Side-chain changes in a minibinder against Protein Mom

A helical tryptophan with an arginine close beside it marks the binding site on Protein Mom from Rhodobacterales, the target of this 82-residue minibinder. All structures and binding outcomes described here came from computation, and none was measured.

Target sequence: MSLGWIGHHDALWACQTWHYSKTIPAGKTVKIGVFEAGRFIGVVIFSRGSNPRIGWGYDLDQTEVCELTRVALDAHKSPVTRIISEAMAMTKAANPGLRLIISYAAIEEGHHGGIYQAGNWIYEGSIKSYKVKIGDELVHGRSMSARIKGLGMTATEYAKSLGLEALPRVHLQRHKYLMPLDRKMRRQVALLAKEYPKADSDV

Starting binder sequence: MKFYEVLREVVASEEFQIVFEEEDVKKVGRAVENGEVDDLLEDVARELGVSPEELKEKELTEDEKDVVIEAFYDFAEEYLNR

Co-folded model of the target and the binder:
Amino acid sequence: MSLGWIGHHDALWACQTWHYSKTIPAGKTVKIGVFEAGRFIGVVIFSRGSNPRIGWGYDLDQTEVCELTRVALDAHKSPVTRIISEAMAMTKAANPGLRLIISYAAIEEGHHGGIYQAGNWIYEGSIKSYKVKIGDELVHGRSMSARIKGLGMTATEYAKSLGLEALPRVHLQRHKYLMPLDRKMRRQVALLAKEYPKADSDV
Amino acid sequence: MKFYEVLREVVASEEFQIVFEEEDVKKVGRAVENGEVDDLLEDVARELGVSPEELKEKELTEDEKDVVIEAFYDFAEEYLNR
């Protein structure tokens, strides 16, 4: 198994082929290609600035924290935990100020975060993600507010222009996992640890 | 319009109430009333290049108001997940 930096088009193709979302995260990303015997078999994507306030609850600035946003893999022989661990090491080496990686398991997709549990990530609990549906996309309220203001409309006027009485609210639930990258950070976030959620029967 | 006046206006806005449920809007509104917005205040003050105390009293330009509003949406989501 080997890892290498890849470009947008290869990362997008991998997500469309091997990830349930079939999308690549918006904003500033780091894209690591995964290879076995020279064959391209997946991507690991970290987002570095998609939410400048992601470190808010941990007293970390934007350069000290990132999100692991995509793991899109074909059939692979290497354990997923090794693939992720090496991708994180590569990202940390390129970004030495990084102290914490955050990732989420999409509860609505039946995910409990088994890959993060196997990797000994710290589970902080579930969170709610607040979105609005505009056409076929799910949009954060920050983005919706800016878009509607740019159009010079109220939210009700915008919804009516789309043939709706109101923009559909979509609330998603996520399991939140933390990977501290140094000893001091690990001690800090270990205080937040909760018992891992169990597969299937315990939700 | 000053920092806290912007927050109260956003909490009351149609747009905010579309994103968040009524109970969540009430929780965030209470946080604003009680001054439980230190993380937000410090973040916006840093972005605007002023102290938090200066920010509280500053008459915001339209661009500065947009900075506050954008940060407030992120604050609300983070606060509701505490």
């Amino acid at each position: 198994m080997s890892l290498g930096w890849i470009g947008h088009h290869d990362a997008l193709w991998a997500c469309q082929t091997w990830h349930y979302s079939k999308t690549i995260p918006a904003g500033k990303t780091v894209k690591i290609g995964v290879f076995e015997a020279g064959r391209f078999i997946g991507v690991v994507i970290f987002s570095r600035g998609s939410n400048p306030r992601i470190g808010w609850g941990y007293d970390l600035d934007q350069t000290e924290v990132c999100e692991l946003t995509r793991v899109a893999l074909d059939a692979h022989k290497s354990p997923v935990t090794r693939i992720i661990s090496e991708a994180m090491a590569m990202t940390k080496a390129a970004n030495p100020g990084l102290r914490l990686i955050i990732s989420y398991a999409a509860i609505e997709e039946g995910h409990h975060g088994g890959i993060y549990q196997a990797g000994n990530w710290i589970y902080e609990g579930s969170i709610k993600s607040y979105k609005v549906k505009i056409g076929d996309e799910l949009v954060h309220g920050r983005s919706m507010s800016a878009r509607i203001k740019g159009l010079g409309m109220t939210a009700t006027e915008y919804a009516k222009s789309l043939g709706l009485e109101a923009l559909p609210r979509v609330h998603l639930q996520r399991h939140k996992y933390l990977m501290p990258l140094d000893r001091k950070m690990r001690r800090q976030v270990a205080l937040l640890a909760k018992e891992y959620p169990k597969a299937d029967s315990d939700v | 319009m000053k920092f806290y006046e912007v927050l109260r206006e956003v909490v009351a806005s149609e747009e905010f109430q579309i994103v968040f449920e009524e109970e969540d809007v009430k929780k965030v509104g209470r946080a604003v009333e009680n001054g439980e917005v230190d993380d937000l205040l410090e973040d916006v003050a840093r972005e605007l290049g002023v102290s938090p105390e200066e920010l509280k009293e500053k008459e915001l330009t339209e661009d500065e108001k947009d900075v506050v509003i954008e940060a407030f949406y992120d604050f609300a989501e983070e606060y509701l997940n505490r």

In the starting model, the binder's fourth helix lay against that pair, target W56 and R53. Its second helix touched target A155 and T156 and made backbone hydrogen bonds to the strand carrying R169 and H171. Its sixth helix ran past target K149, R142 and Y130. Each mutant was made from the best design so far, called the incumbent, and compared with it.

E14L was expected to weaken binding greatly. Binder E14, in the second helix, had rested against target A155 and T156 and hydrogen-bonded to T156, whereas the mutant could not be placed on the target with confidence. Leucine offers carbon for packing but no side-chain hydrogen bond, which suggested that the polar tip of the glutamate mattered.

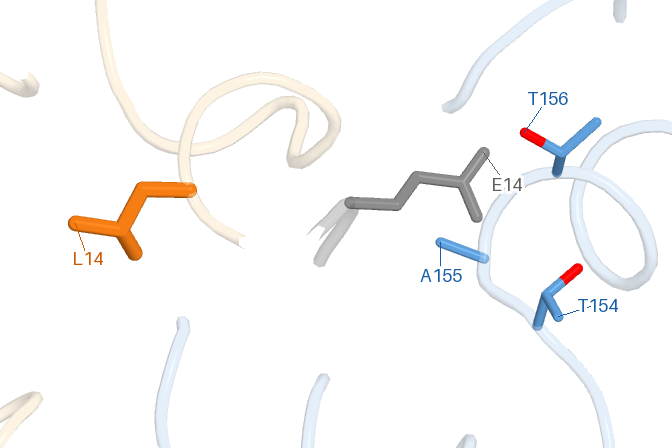
E14L is laid onto the earlier design's pose, with the old side chain gray, the new one orange, and target T154, A155 and T156 blue. These views use one predicted model apiece and draw its polar contacts as dashes; the text counts only contacts that most of the models share.

D43K with Y73K was a predicted loss for binding. Binder D43, in the fourth helix, had formed a salt bridge with target R53 and touched W56, while Y73, in the binder's sixth helix, had covered target G141, R142 and S145. No reliable complex emerged. Each lysine would have brought positive charge near an arginine, a plausible penalty, although their effects could not be separated.

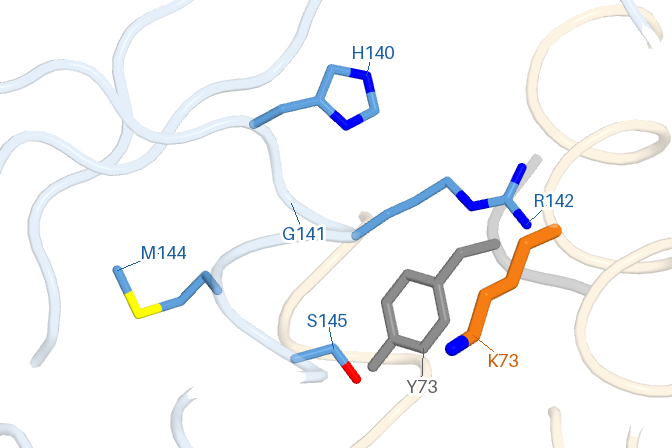
Y73K is shown with target G141, R142 and S145.

Had the binder taken on I18D, the modelled result would have been a large loss of binding. I18, in its second helix, had touched target A155 and made a backbone hydrogen bond to R169. The mutant's position was uncertain, but aspartate is costly to strip of water and probably suited this nonpolar contact poorly.

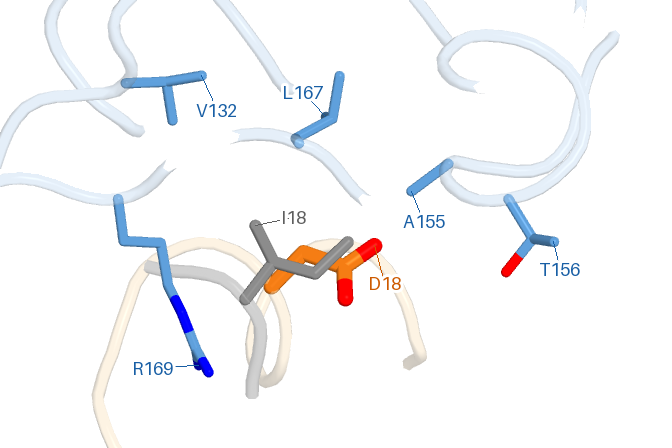
I18D is shown among target V132, A155, L167 and R169.

What E77R produced in the calculation was much weaker binding. From the sixth helix, binder E77 had lain against target Y130 and hydrogen-bonded to both its backbone and H140. Arginine's side chain donates hydrogen bonds where glutamate's accepts them, so it probably could not serve the same partners. There was no dependable structure in which to check this.

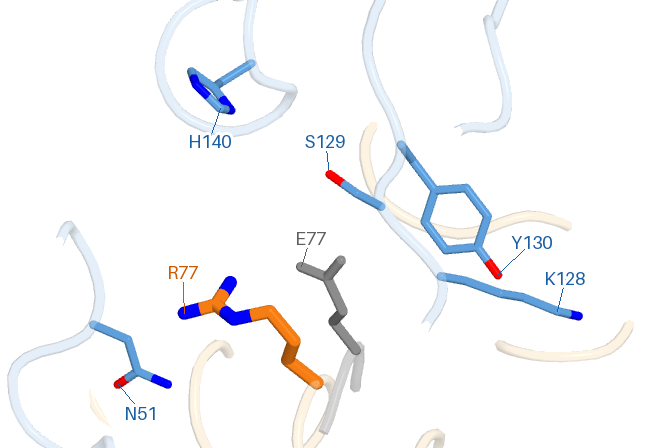
E77R appears beside target S129, Y130 and H140.

Computed against the incumbent, E21Y came out strongly negative for binding. Binder E21, in the loop after the second helix, had leaned on target R169 and H171, and the mutant found no convincing fit. A rigid, neutral ring may have been a poor substitute for a flexible acid beside these basic groups.

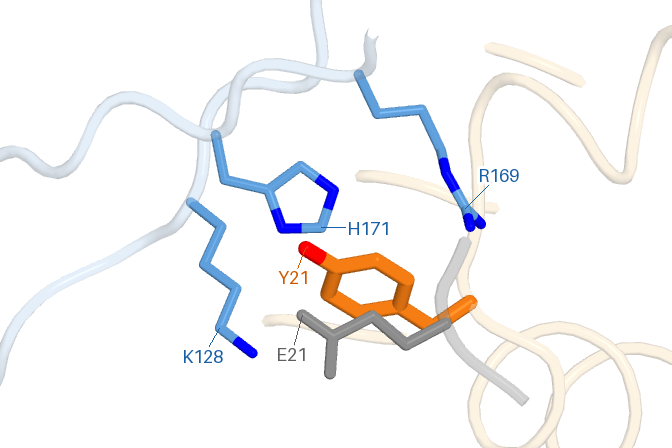
E21Y is drawn with target K128, R169 and H171.

V19N was expected to weaken binding sharply. At the end of the second helix, binder V19 had nestled against target V132, G141 and M144, with a backbone hydrogen bond to H171. The mutant's contacts could not be assigned. Asparagine is close to valine in size, so a polar amide in nonpolar surroundings was the likelier problem.

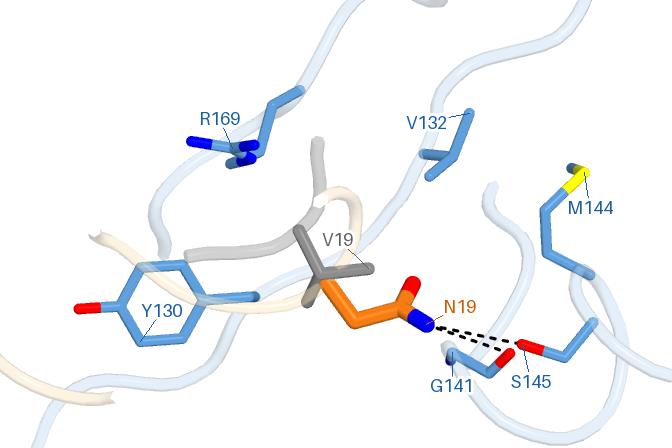
V19N is shown among target Y130, V132, G141 and M144.

E70D with Y73P was a computed loss for binding. Both sixth-helix residues had touched target R142, with the tyrosine also reaching G141 and S145, and the mutant lacked a trustworthy placement. Proline removed the aromatic ring and may have disturbed the helix, though the shorter acid could also have contributed.

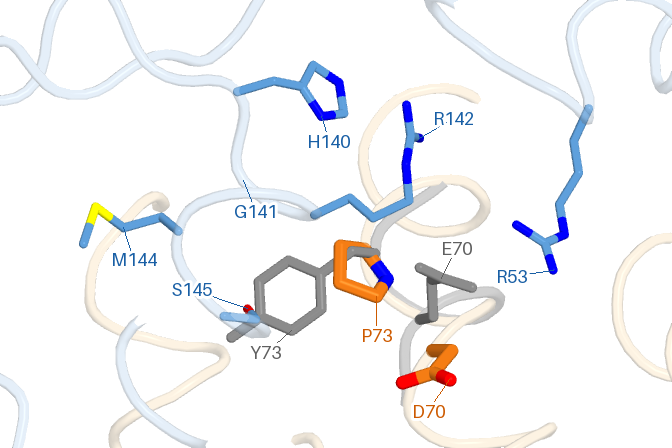
Y73P and E70D appear with target R53, G141, R142 and S145.

Had the binder adopted E62Y and D74E, the predicted result would have been weaker binding. In its sixth helix, E62 had only grazed target K149, whereas D74 had formed salt bridges with target R53 and R142. Even with the charge preserved, an extra methylene might have spoiled that geometry. The mutant's arrangement was unresolved, however, and neither change was tested alone. The starting design remained the incumbent.

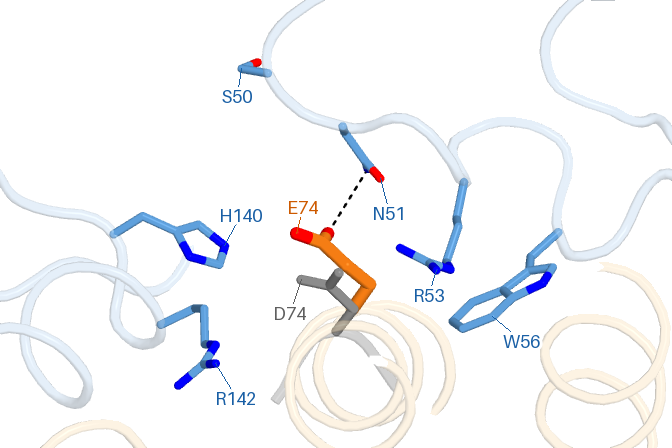
D74E is drawn with target R53, W56 and R142.

What E15P produced was tighter predicted binding, and this mutant became the incumbent. Binder E15, in the second helix, had touched target A155, while proline lay against M144 and I148 instead. Binder E14 gained a hydrogen bond to the backbone of target A155, and binder V19 lost contact with target M144. A nonpolar ring plausibly suited the methionine and isoleucine better than a carboxylate did, and helices tolerate proline best near their beginnings.

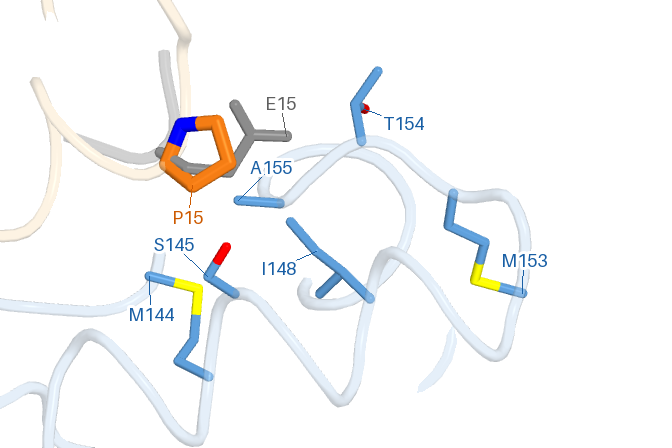
E15P is shown with target M144, I148 and A155.

Computed against the new incumbent, E70A with E78Y came out positive for binding, and both sixth-helix changes were carried forward. Alanine kept the glutamate's contact with target R142, while tyrosine kept the contact with target W56 and extended it to G57. Binder V19 shifted from target V132 to Y130 and added a backbone hydrogen bond to R169, and binder E77 regained its hydrogen bond to target H140. An aromatic ring against tryptophan and alanine's preference for helices were both plausible benefits, so the credit belonged to the pair.

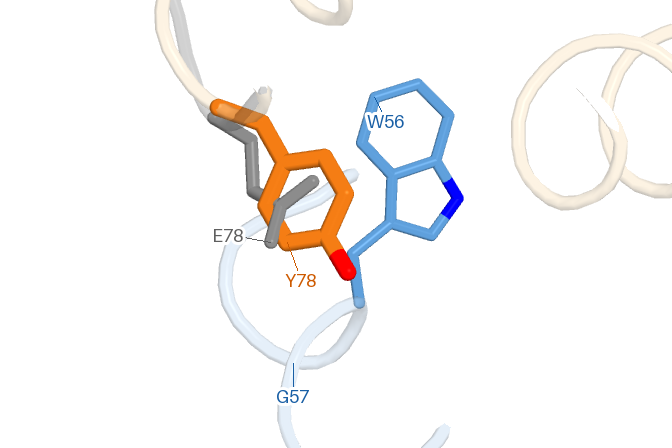
E78Y appears beside target W56 and G57.

P15W with D66E was expected to weaken binding. Tryptophan kept the contacts with target M144 and I148, spread onto T154, A155, Y158 and L167, and hydrogen-bonded to the backbone of M153. In the sixth helix, binder E66 still touched target K149 but lacked the aspartate's salt bridge, and binder V19 lost its backbone hydrogen bond to target R169. Those losses, or strain from the bulky ring, may have outweighed the wider contact.

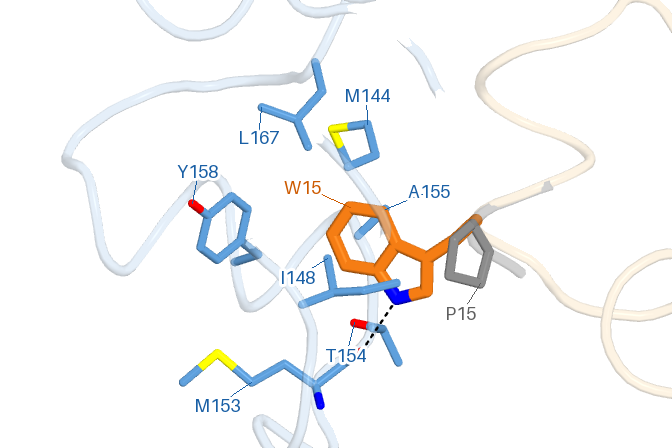
P15W is shown among target M144, I148, M153, A155, Y158 and L167.

I18W was a modelled loss for binding. Where isoleucine had touched target A155, tryptophan also reached M144, T156, A159, A166 and L167, and the backbone hydrogen bond to R169 survived. Binder E14, however, lost its hydrogen bonds to the backbone of target A155 and T156. The large ring seemed to have gained its contacts at a neighbour's expense.

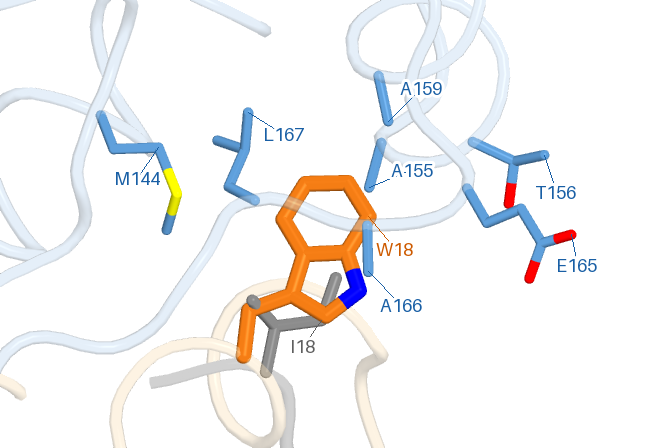
I18W is drawn with target M144, A155, T156, A159 and L167.

Had the binder taken on E14M, the computed result would have been a loss of binding. Glutamate had hydrogen-bonded to target T156 and to the backbone there and at A155, but methionine made no lasting contact. Binder P15 also came away from target M144 and I148. Together with E14L, this suggested that the carboxylate held this end of the second helix in a way that nonpolar side chains could not.

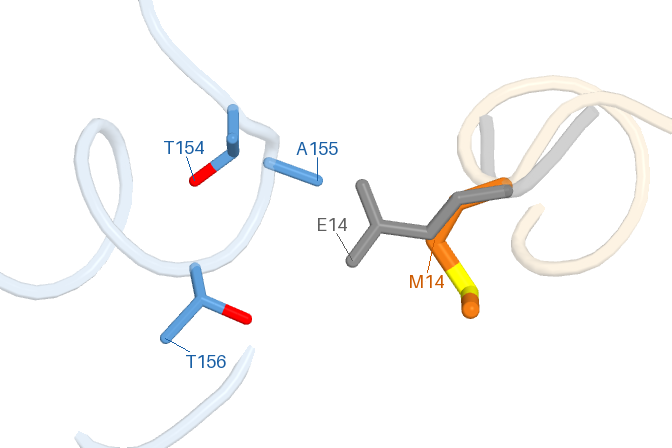
E14M appears with target T154, A155 and T156.

What D24Y and A71G produced together was weaker predicted binding. Binder D24, in the third helix, had only brushed target Y130, whereas tyrosine rested on it and hydrogen-bonded to K128. Binder position 71 stayed at the fringe of target R53 and W56. The contacts did not explain the loss, although glycine might have destabilized the sixth helix.

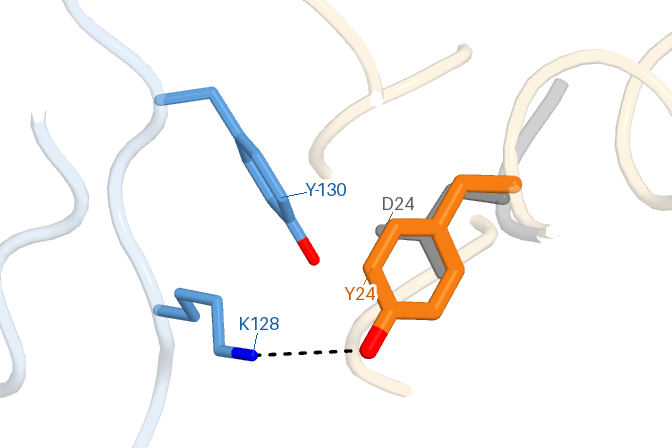
D24Y is shown beside target K128 and Y130.

Computed against the incumbent, P15L was positive for binding, and it was kept alongside E70A and E78Y. Leucine retained proline's contacts with target M144 and I148 and added S145 and A155. Binder I18 moved from target A155 to L167, binder E21 traded contact with target R169 for a salt bridge to K128, and binder D24 hydrogen-bonded to target Y130, although binder V19 lost its backbone bond to target R169. Leucine probably filled the nonpolar patch more fully than proline had.

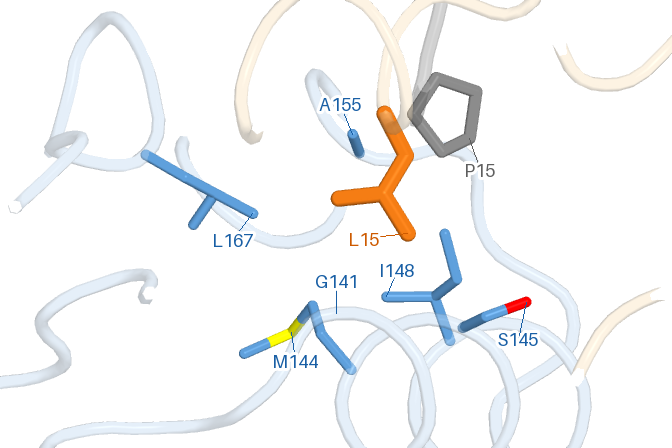
P15L is drawn among target M144, S145, I148 and A155.

L15A with D43N was expected to weaken binding. Alanine reached only target M144, giving up S145, I148 and A155. Asparagine stayed against target W56 but replaced the salt bridge to R53 with a hydrogen bond. Less nonpolar coverage and the missing charge were both reasonable explanations, and this mutant could not distinguish them.

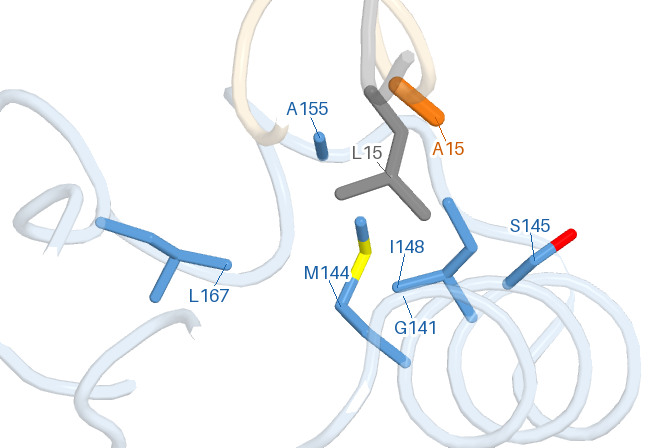
L15A appears with target M144, S145, I148 and A155.

F20A with Y78E was a predicted loss for binding. In the binder's loop, alanine kept the backbone hydrogen bond to target R169 but lost phenylalanine's contact with Y130. Binder position 78, returned to glutamate, still touched target W56. Each change removed an aromatic ring from an aromatic partner, so either could have carried the cost.

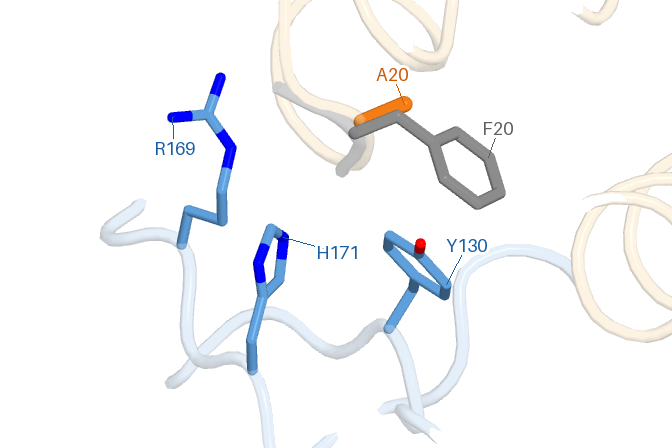
F20A is shown with target Y130, R169 and H171.

Had the binder adopted L15Q, the modelled result would have been a large loss of binding. Glutamine touched only target I148, leaving M144, S145 and A155. The contacts of binder I18 with target L167, binder E21 with target K128, and binder D24 with target Y130 also lapsed. Since glutamine is similar to leucine in size, this single change pointed to nonpolar character as the important property.

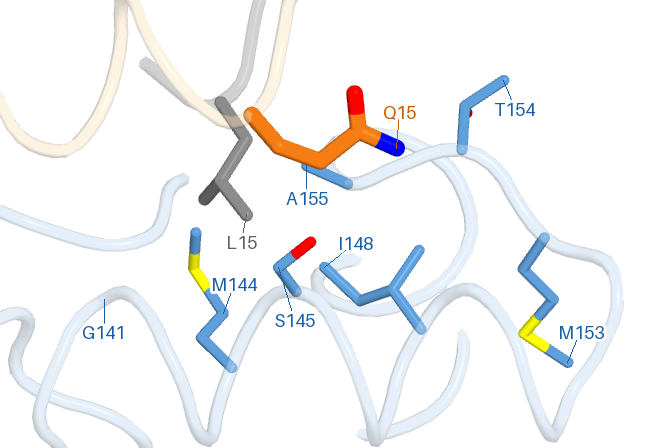
L15Q is drawn among target M144, S145, I148 and A155.

The best design overall was the incumbent established by P15L. It differed from the start by E15L, E70A and E78Y, was predicted to bind far better, and had a confidently modelled interface.

Final binder sequence: MKFYEVLREVVASELFQIVFEEEDVKKVGRAVENGEVDDLLEDVARELGVSPEELKEKELTEDEKDVVIAAFYDFAEYYLNR

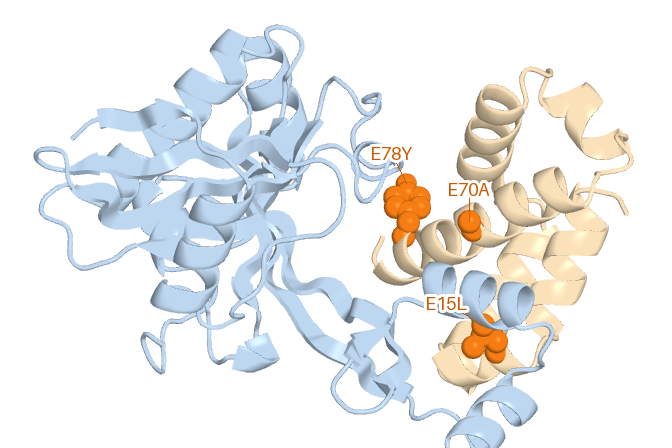
The whole final complex is shown with the target pale blue, the binder pale orange, and the side chains that differ from the start as orange spheres.

The predictions favored a second helix that combined a hydrogen-bonding glutamate at binder position 14, facing target T156, with medium-sized nonpolar residues. These were leucine at 15 against target M144 and I148, and isoleucine at 18 and valine at 19, where backbone hydrogen bonds joined the binder to target R169 and H171. Acids were favored at binder 21, near target K128, and at binder 77, near target H140.

Paired changes gave more tentative support to aspartates at binder 43, 66 and 74, facing the target's basic R53, K149 and R142. The same held for alanine at binder 70 and for aromatic rings at binder 20, 73 and 78, against target Y130, R142 and W56 respectively. The predictions argued against polar side chains at binder 15, 18 and 19, positive charges facing the target's basic residues, and possibly proline or glycine within the sixth helix. They also gave no reward for bulk alone, since mutants with tryptophan at binder 15 or 18 touched more of the target there yet were expected to bind less well.